Changing a nanobody against a PilZ domain protein

A tyrosine on a beta strand is the landmark of this site on the target, a PilZ domain-containing protein from Nitrospirota. All structures and binding effects described here come from computation rather than measurement.

Target sequence: MRLRNSPRKYVRYSASIQTDHGAGDGTLFDLSATGCRMQSNAALTPGSYLALHFEVPQAESPLAVEVSVVRWHKDNQFGIEFLRYAEGVRERVSDLIEGRETPVRSNQPVQTEPALDPVAA

Starting nanobody: QVQLQESGGGLVQAGGSLRLSCAASGYTSSINNMGWYRQAPGKEREFVAAIVPNGRTYYADSVKGRFTISRDNAKNTVYLQMNSLKPEDTAVYYCAAAVVRGGSSYDYWGQGTQVTVSS

Predicted starting complex, target first:
């Protein structure tokens, strides 16, 4: 069972990643209330779990998602579903999506749009 | 083609314990991680716990320290030991098994087992 499709916002946020296999870095290219699409050099595979900290411009600290799961991998892009948010982060992500966002950075080249929406997934 | 059968739910007093089991059958060689979610009436389903093939575990903050997930790979069965139960743990508990194919991870779900914690 998956959440219904949620609005997506195109972004370019730097992120740090913690996986079972070590730490890594990534960049988020879109964000919804329950997930994101990102590019990363980390060894991620569908079904893997990770912690994700992403930096929102003008925020005092990174937003932490303490447990998330990789839903798909295609063309160096990963669809991520958020499972457990740090305190207050679910609301802050919702605020970003609904229009209290910081300005969107320039678009990054995207190899392919995701086959599955991370949220719809 | 994975089927999941939960068991072990029931009525328990606050402070008590229950152990849930979820047996997987069918094409079980394709199962990656397994886990538990729960849904209380009128609320969205929420993540409870998961265990990956290498044995690492993940928990929702609300159950950490009270619940323990474990897995018997030979039996394709996952367990959720629930201690120090609270009325807010009342929910239908669903087992989930992740299957990876075609570059994607898909969850298969059981029918759910009711856990009711009385005050």
């Amino acid at each position: 069972m998956r959440l219904r499709n949620s609005p997506r916002k195109y972004v370019r946020y730097s992120a740090s990643i913690q996986t079972d296999h070590g730490a890594g870095d990534g960049t988020l290219f879109d964000l919804s209330a329950t997930g994101c699409r990102m590019q990363s050099n980390a060894a991620l595979t569908p079904g893997s779990y990770l912690a994700l900290h992403f930096e929102v411009p003008q925020a005092e600290s990174p937003l932490a998602v303490e447990v998330s799961v990789v839903r798909w991998h295609k063309d160096n892009q990963f669809g991520i579903e958020f499972l457990r948010y740090a305190e207050g982060v679910r609301e802050r992500v919702s605020d970003l999506i609904e229009g209290r966002e910081t300005p969107v950075r320039s678009n990054q080249p995207v190899q392919t749009e995701p086959a599955l929406d991370p949220v719809a997934a | 083609q994975v089927q999941l059968q939960e068991s072990g739910g029931g009525l328990v007093q606050a402070g008590g314990s229950l152990r849930l089991s979820c047996a997987a059958s069918g094409y079980t060689s394709s199962i990656n991680n397994m886990g538990w979610y729960r849904q209380a009436p009128g609320k969205e389903r929420e993540f409870v716990a998961a265990i990956v093939p290498n044995g690492r575990t993940y928990y929702a903050d609300s159950v950490k320290g009270r619940f323990t997930i474990s897995r018997d790979n030979a039996k394709n069965t996952v367990y959720l030991q629930m201690n120090s139960l609270k009325p807010e743990d009342t929910a239908v508990y669903y087992c989930a098994a992740a299957v990876v194919r075609g570059g994607s991870s898909y969850d298969y779900w059981g029918q759910g087992t009711q856990v009711t914690v009385s005050s």

Numbering runs sequentially along each chain, without an antibody scheme. The tyrosine is target Tyr49, and the binder's CDR1 and CDR2 loops gather around it. CDR2 also reaches target Asp20, CDR3 runs past target Pro46 and along the strand from Arg71 to His73, and the framework covers target Val67 and Leu83. Each design applies changes to the best design so far, initially the starting nanobody.

1. R56K+Y58N+V100A alters two loops. In CDR2, Arg56 forms a salt bridge with target Asp20, while Tyr58 hydrogen-bonds to that aspartate and rests on target Tyr49 and Val67. In CDR3, Val100 touches target Pro46. The design is predicted to bind worse and is set aside. It cannot be placed reliably on the target, but shorter side chains may fail to reach these partners.

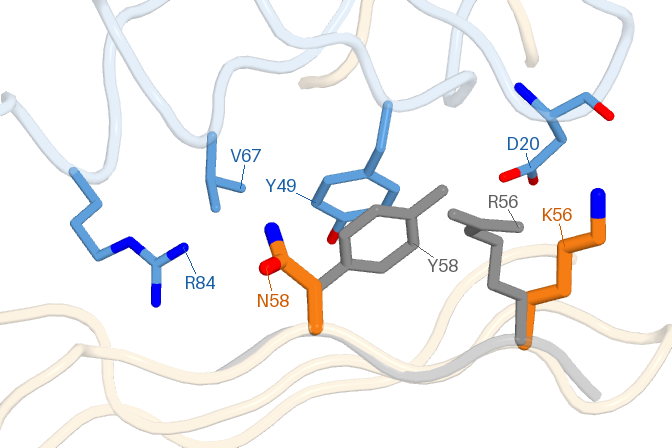
Y58N and R56K laid onto the earlier pose, with old side chains gray, new ones orange, and target Asp20, Tyr49, Val67 and Arg84 blue. These views use one predicted model apiece and draw its polar contacts as dashes; the description keeps to bonds found in a majority of the models.

2. N54S+D107Y replaces CDR2 Asn54, which only grazes target Asp20, and CDR3 Asp107, which forms a salt bridge with target Arg71. Predicted binding is worse. The new contacts are uncertain, though losing the negative charge opposite the arginine is a plausible cost.

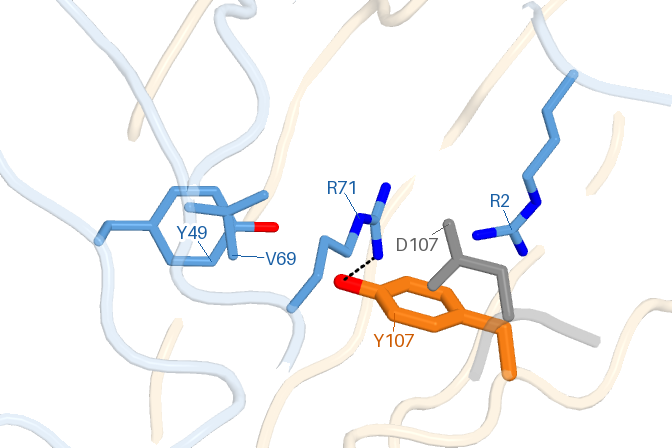
D107Y with target Tyr49, Val69 and Arg71.

3. R56L+Y58L+S104Y+Y106L puts leucines at the CDR2 positions holding target Asp20. In CDR3, Ser104 brushes target Pro46, Arg71 and Trp72, and Tyr106 has no lasting contact. This design is predicted to bind worse, with no dependable placement. Leucine offers neither a charge nor a side-chain hydrogen bond, which may leave the aspartate unpartnered.

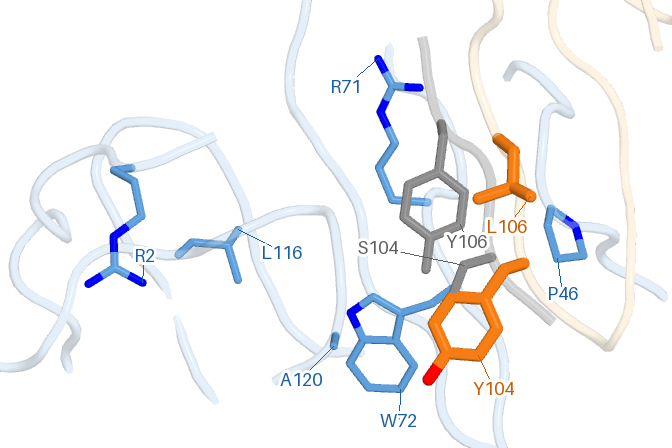
S104Y and Y106L with target Pro46, Arg71 and Trp72.

4. N33F+Y58F changes Tyr58 along with CDR1 Asn33, which hydrogen-bonds to the backbone of target Gly47 and lies against target Tyr49. The pair is predicted to bind worse, and its geometry is unresolved. Phenylalanine cannot make either side chain's hydrogen bond and may also crowd position 33.

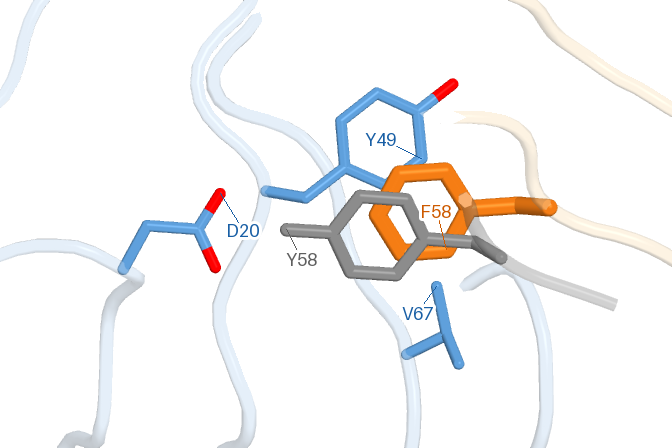
Y58F with target Asp20, Tyr49 and Val67.

5. N33P+Y58T replaces the same two neighbors of target Tyr49. The prediction is again worse binding, without a trustworthy structure. Proline could distort CDR1, and threonine, despite its hydroxyl, is probably too short to stand in for tyrosine.

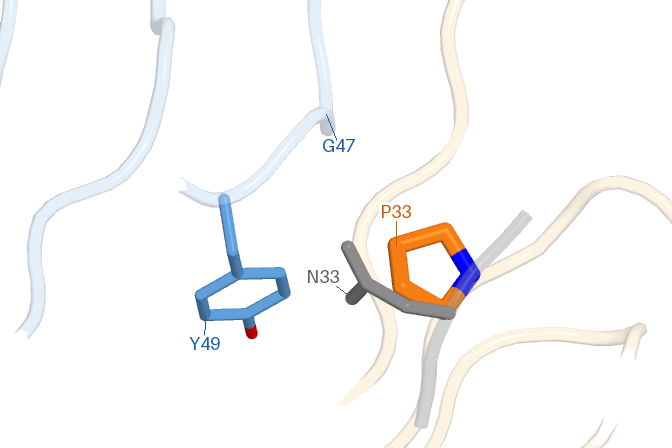
N33P laid onto the earlier pose, with target Gly47 and Tyr49.

6. A50T+Y58R changes two CDR2 residues that touch target Tyr49, the small Ala50 and the aromatic Tyr58. It is predicted to bind worse. Arginine could in principle pair with target Asp20, but no reliable model shows this. The missing ring or the added bulk at position 50 could be responsible.

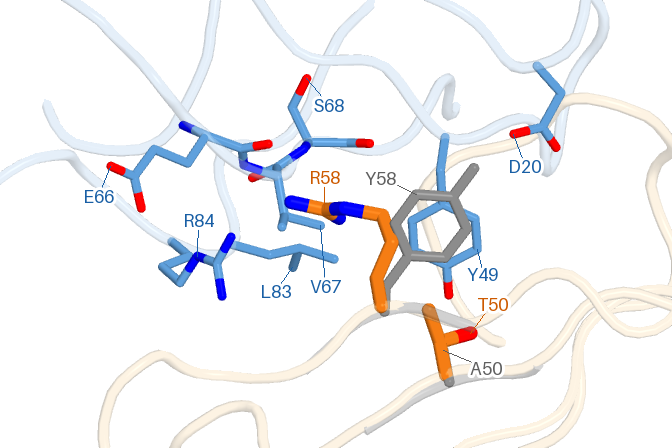
Y58R and A50T laid onto the earlier pose, with target Asp20, Tyr49 and Val67.

7. V52R+R56A+V100W+D107L replaces the valines resting on target Tyr49 and Pro46, as well as the salt-bridge partners of target Asp20 and Arg71. The result is predicted to bind worse, and its contacts cannot be assigned. Removing charge pairs while inserting large side chains could harm both electrostatics and fit.

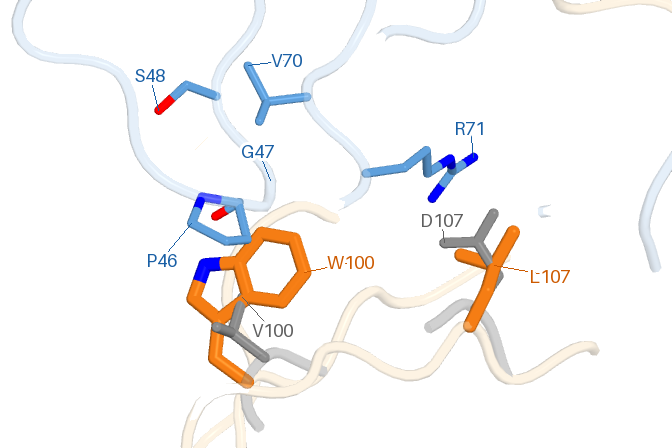
V100W and D107L laid onto the earlier pose, with target Pro46, Gly47 and Arg71.

8. S104G+Y106F+D107T stays within CDR3, where Ser104 and Tyr106 make little or no contact and Asp107 pairs with target Arg71. Binding is predicted to be worse, so the starting nanobody remains the best design so far. No clear placement emerges; the lost charge is a suspect, as is extra flexibility from glycine.

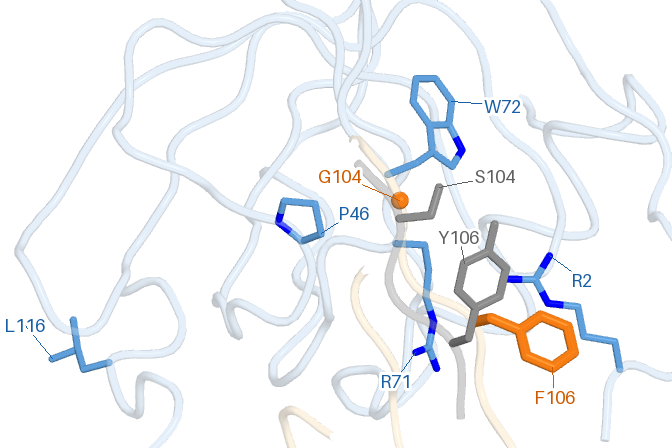
S104G and Y106F with target Pro46, Arg71 and Trp72.

9. V52T+G103Y changes CDR2 Val52, against target Tyr49, and CDR3 Gly103, whose backbone hydrogen-bonds to that of target His73. This design is predicted to bind better, and both changes are carried forward. Thr52, similar in shape to valine, keeps its contact. Tyr103 retains the backbone bond and adds packing against the histidine, while framework Trp109 loses touch with target Met1. The added packing may help, but neither change is tested alone.

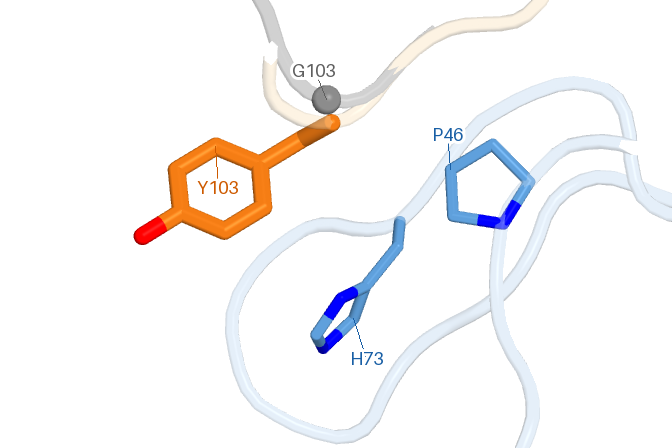
G103Y with target Pro46 and His73.

10. N33I+Y59E+Y103D involves all three loops. Asn33 now hydrogen-bonds to target Tyr49 as well as Gly47, the Tyr59 backbone bonds to target Arg84, and Tyr103 lies on target His73. Predicted binding is far worse, so design 9 stays. With no credible structure the cause is uncertain, but isoleucine cannot supply asparagine's hydrogen bonds, and the new acids would be costly to bury.

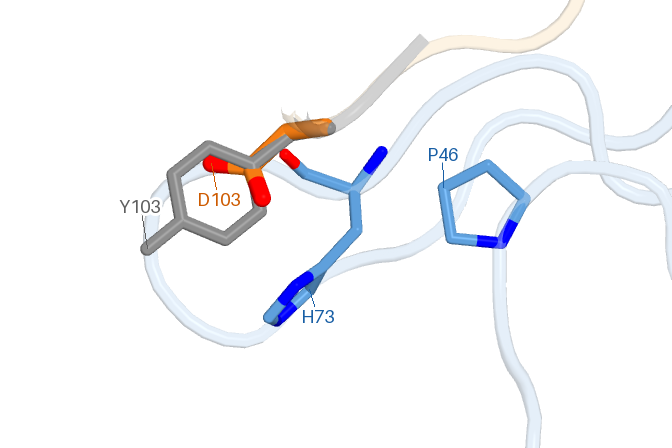
Y103D with target Pro46 and His73.

11. Y103G+S104Y+Y106L rearranges the CDR3 tyrosines. Beforehand, Tyr103 touches target His73, Ser104 only skims the target around Trp72, and Tyr106 has no steady partner. The combination is predicted to bind better and becomes the best design so far. Gly103 keeps the backbone bond, Tyr104 settles against target Trp72, and Leu106 remains unengaged, making the aromatic pairing the likeliest explanation. Design 3 also contains S104Y+Y106L, which suggests that its trouble lies with the CDR2 leucines.

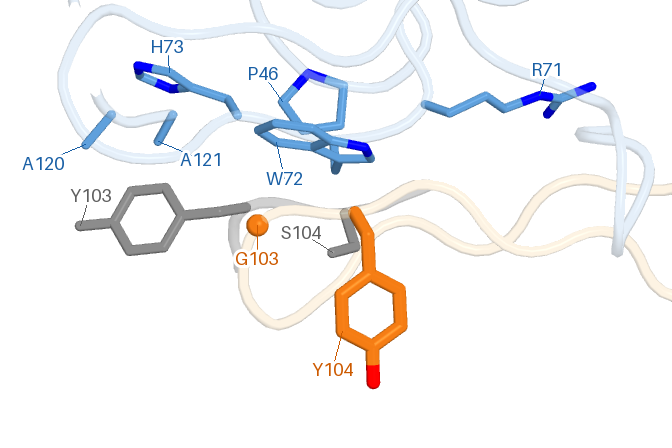
Y103G and S104Y with target Pro46, Arg71, Trp72 and His73.

12. R56T+Y59L+G103W replaces the arginine paired with target Asp20 and the residues whose backbones bond to target Arg84 and His73. It is predicted to bind worse and is dropped. Trp103 keeps its backbone bond and reaches target Trp72, while framework Tyr37, Glu44 and Glu46 gain contacts with target Leu83, Arg90 and Arg84, respectively. However, Thr56 scarcely reaches target Asp20, Leu59 disengages, and Tyr58 leaves target Val67. These CDR2 losses seem to outweigh the gains.

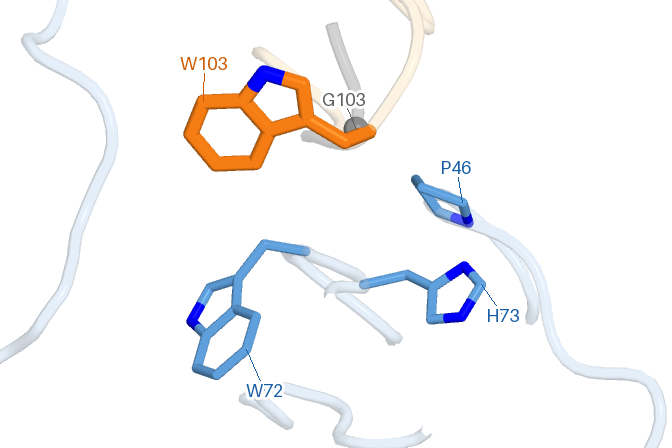
G103W with target Pro46, Trp72 and His73.

13. N32K+A98V+L106Y+Y108V changes one CDR1 and three CDR3 residues, none in steady contact with the target. The design is predicted to bind better, and all four changes are kept. The binder shifts, and Lys32 hydrogen-bonds to target Thr45, Ser48 and the Pro46 backbone while lying against Gly47. Val98 and Tyr106 make only glancing contact, and Val108 none that persists. Binder Ser105 gains hydrogen bonds to target Arg71 and the Val70 backbone, while binder Asn33 loses its bond to target Tyr49. Lysine's long reach to oxygen atoms around this loop is a plausible reason, though the other changes may contribute through the shift.

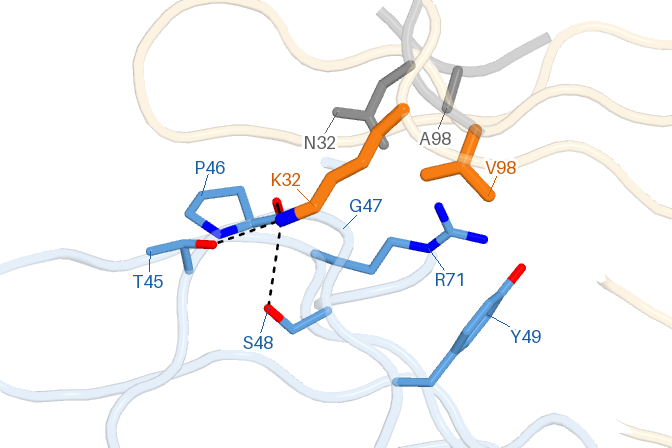
N32K and A98V with target Thr45, Pro46, Gly47, Ser48, Tyr49 and Arg71.

14. N33Q+V100L lengthens Asn33, which contacts target Gly47 and Tyr49, and Val100, which rests on target Pro46. Predicted binding is worse than for design 13. Both new residues keep those contacts, and binder Val98 gains packing against target Gly47. Yet binder Lys32 loses its bonds to target Thr45 and Pro46, and binder Thr52 leaves target Tyr49. The extra length may push neighboring residues out of position.

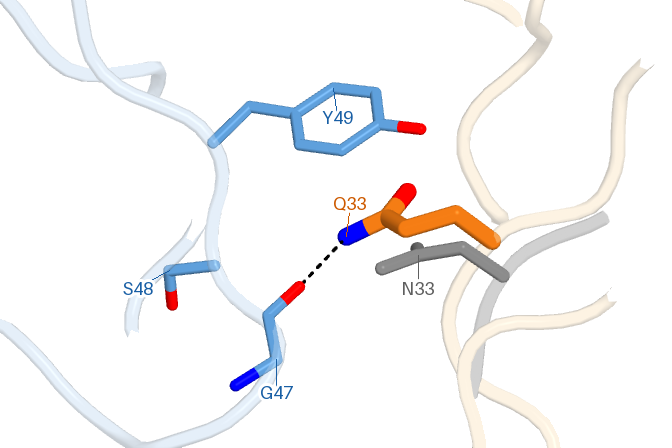
N33Q with target Gly47, Ser48 and Tyr49.

15. Y58N+G103L replaces the tyrosine spanning target Asp20 and Tyr49 and the glycine bonded to target His73. This design is predicted to bind far worse and cannot be positioned with confidence. Since position 103 keeps its backbone bond even as tyrosine or tryptophan, the loss of Tyr58 is the likelier cause.

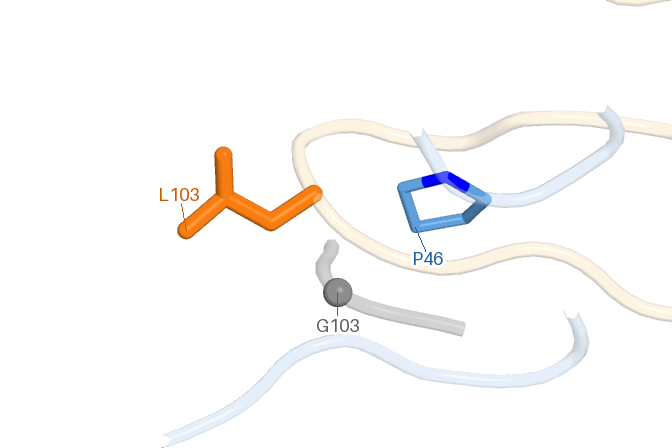
G103L laid onto the earlier pose, with target Pro46.

16. Y58L+Y59V+D107T changes Tyr58 again, along with Tyr59, whose backbone bonds to target Arg84, and Asp107, which pairs with target Arg71 but sits near the like-charged target Glu81. Binding is predicted to be far worse, with no reliable arrangement. Any relief from repulsion is probably small beside the loss of the salt bridge and the Tyr58 contacts.

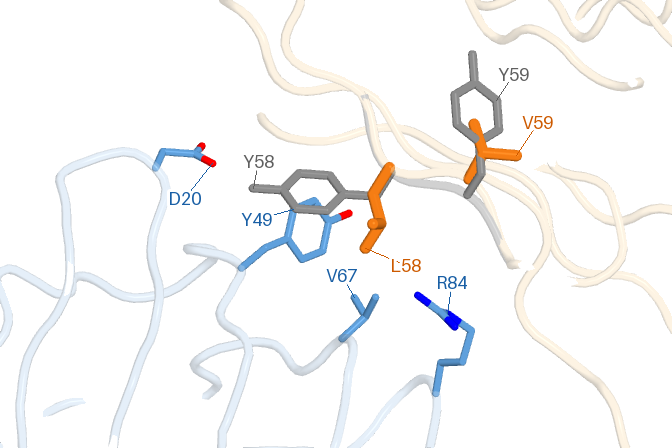
Y58L and Y59V laid onto the earlier pose, with target Asp20, Tyr49, Val67 and Arg84.

The best design overall is design 13, which differs from the start by N32K+V52T+A98V+S104Y+Y108V. It is predicted to bind far better than the starting nanobody, and its interface is modelled with moderate confidence.

Final nanobody: QVQLQESGGGLVQAGGSLRLSCAASGYTSSIKNMGWYRQAPGKEREFVAAITPNGRTYYADSVKGRFTISRDNAKNTVYLQMNSLKPEDTAVYYCAAVVVRGGYSYDVWGQGTQVTVSS

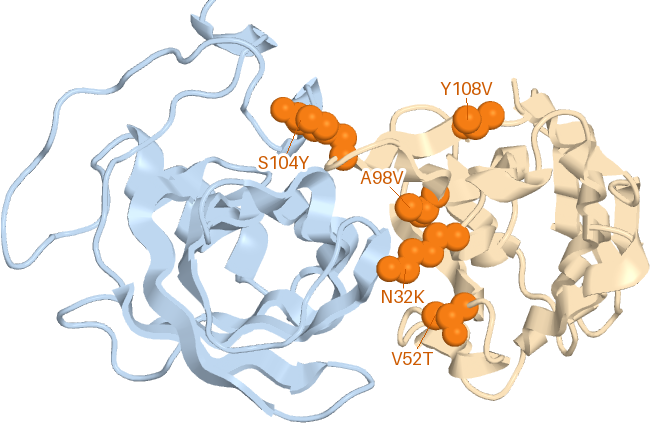
The whole final complex, with the target pale blue, the binder pale orange, and side chains that differ from the start as orange spheres.

Against this target, the predictions favor a binder that surrounds target Tyr49 with compact residues, Asn33, Ala50 and Thr52, together with Tyr58, whose hydroxyl also reaches target Asp20. They favor complementary charges, with binder Arg56 facing target Asp20 and binder Asp107 facing target Arg71. The target stretch from Thr45 to Ser48 appears to suit a long hydrogen-bond donor, Lys32, and a modest hydrophobic residue, Val100. Along the target strand from Arg71 to His73, the favored CDR3 makes backbone bonds through positions 103 and 105 and sets an aromatic ring at 104 against target Trp72. Framework Phe47 covers target Val67 and Leu83, though no change tests it.

The predictions argue against replacing binder Asn33, Arg56, Tyr58, Tyr59 or Asp107, since every design that does so is predicted to bind worse, and against lengthening positions 33 and 100 together. Because the changes always come in groups, each preference is an inference from a pattern across designs.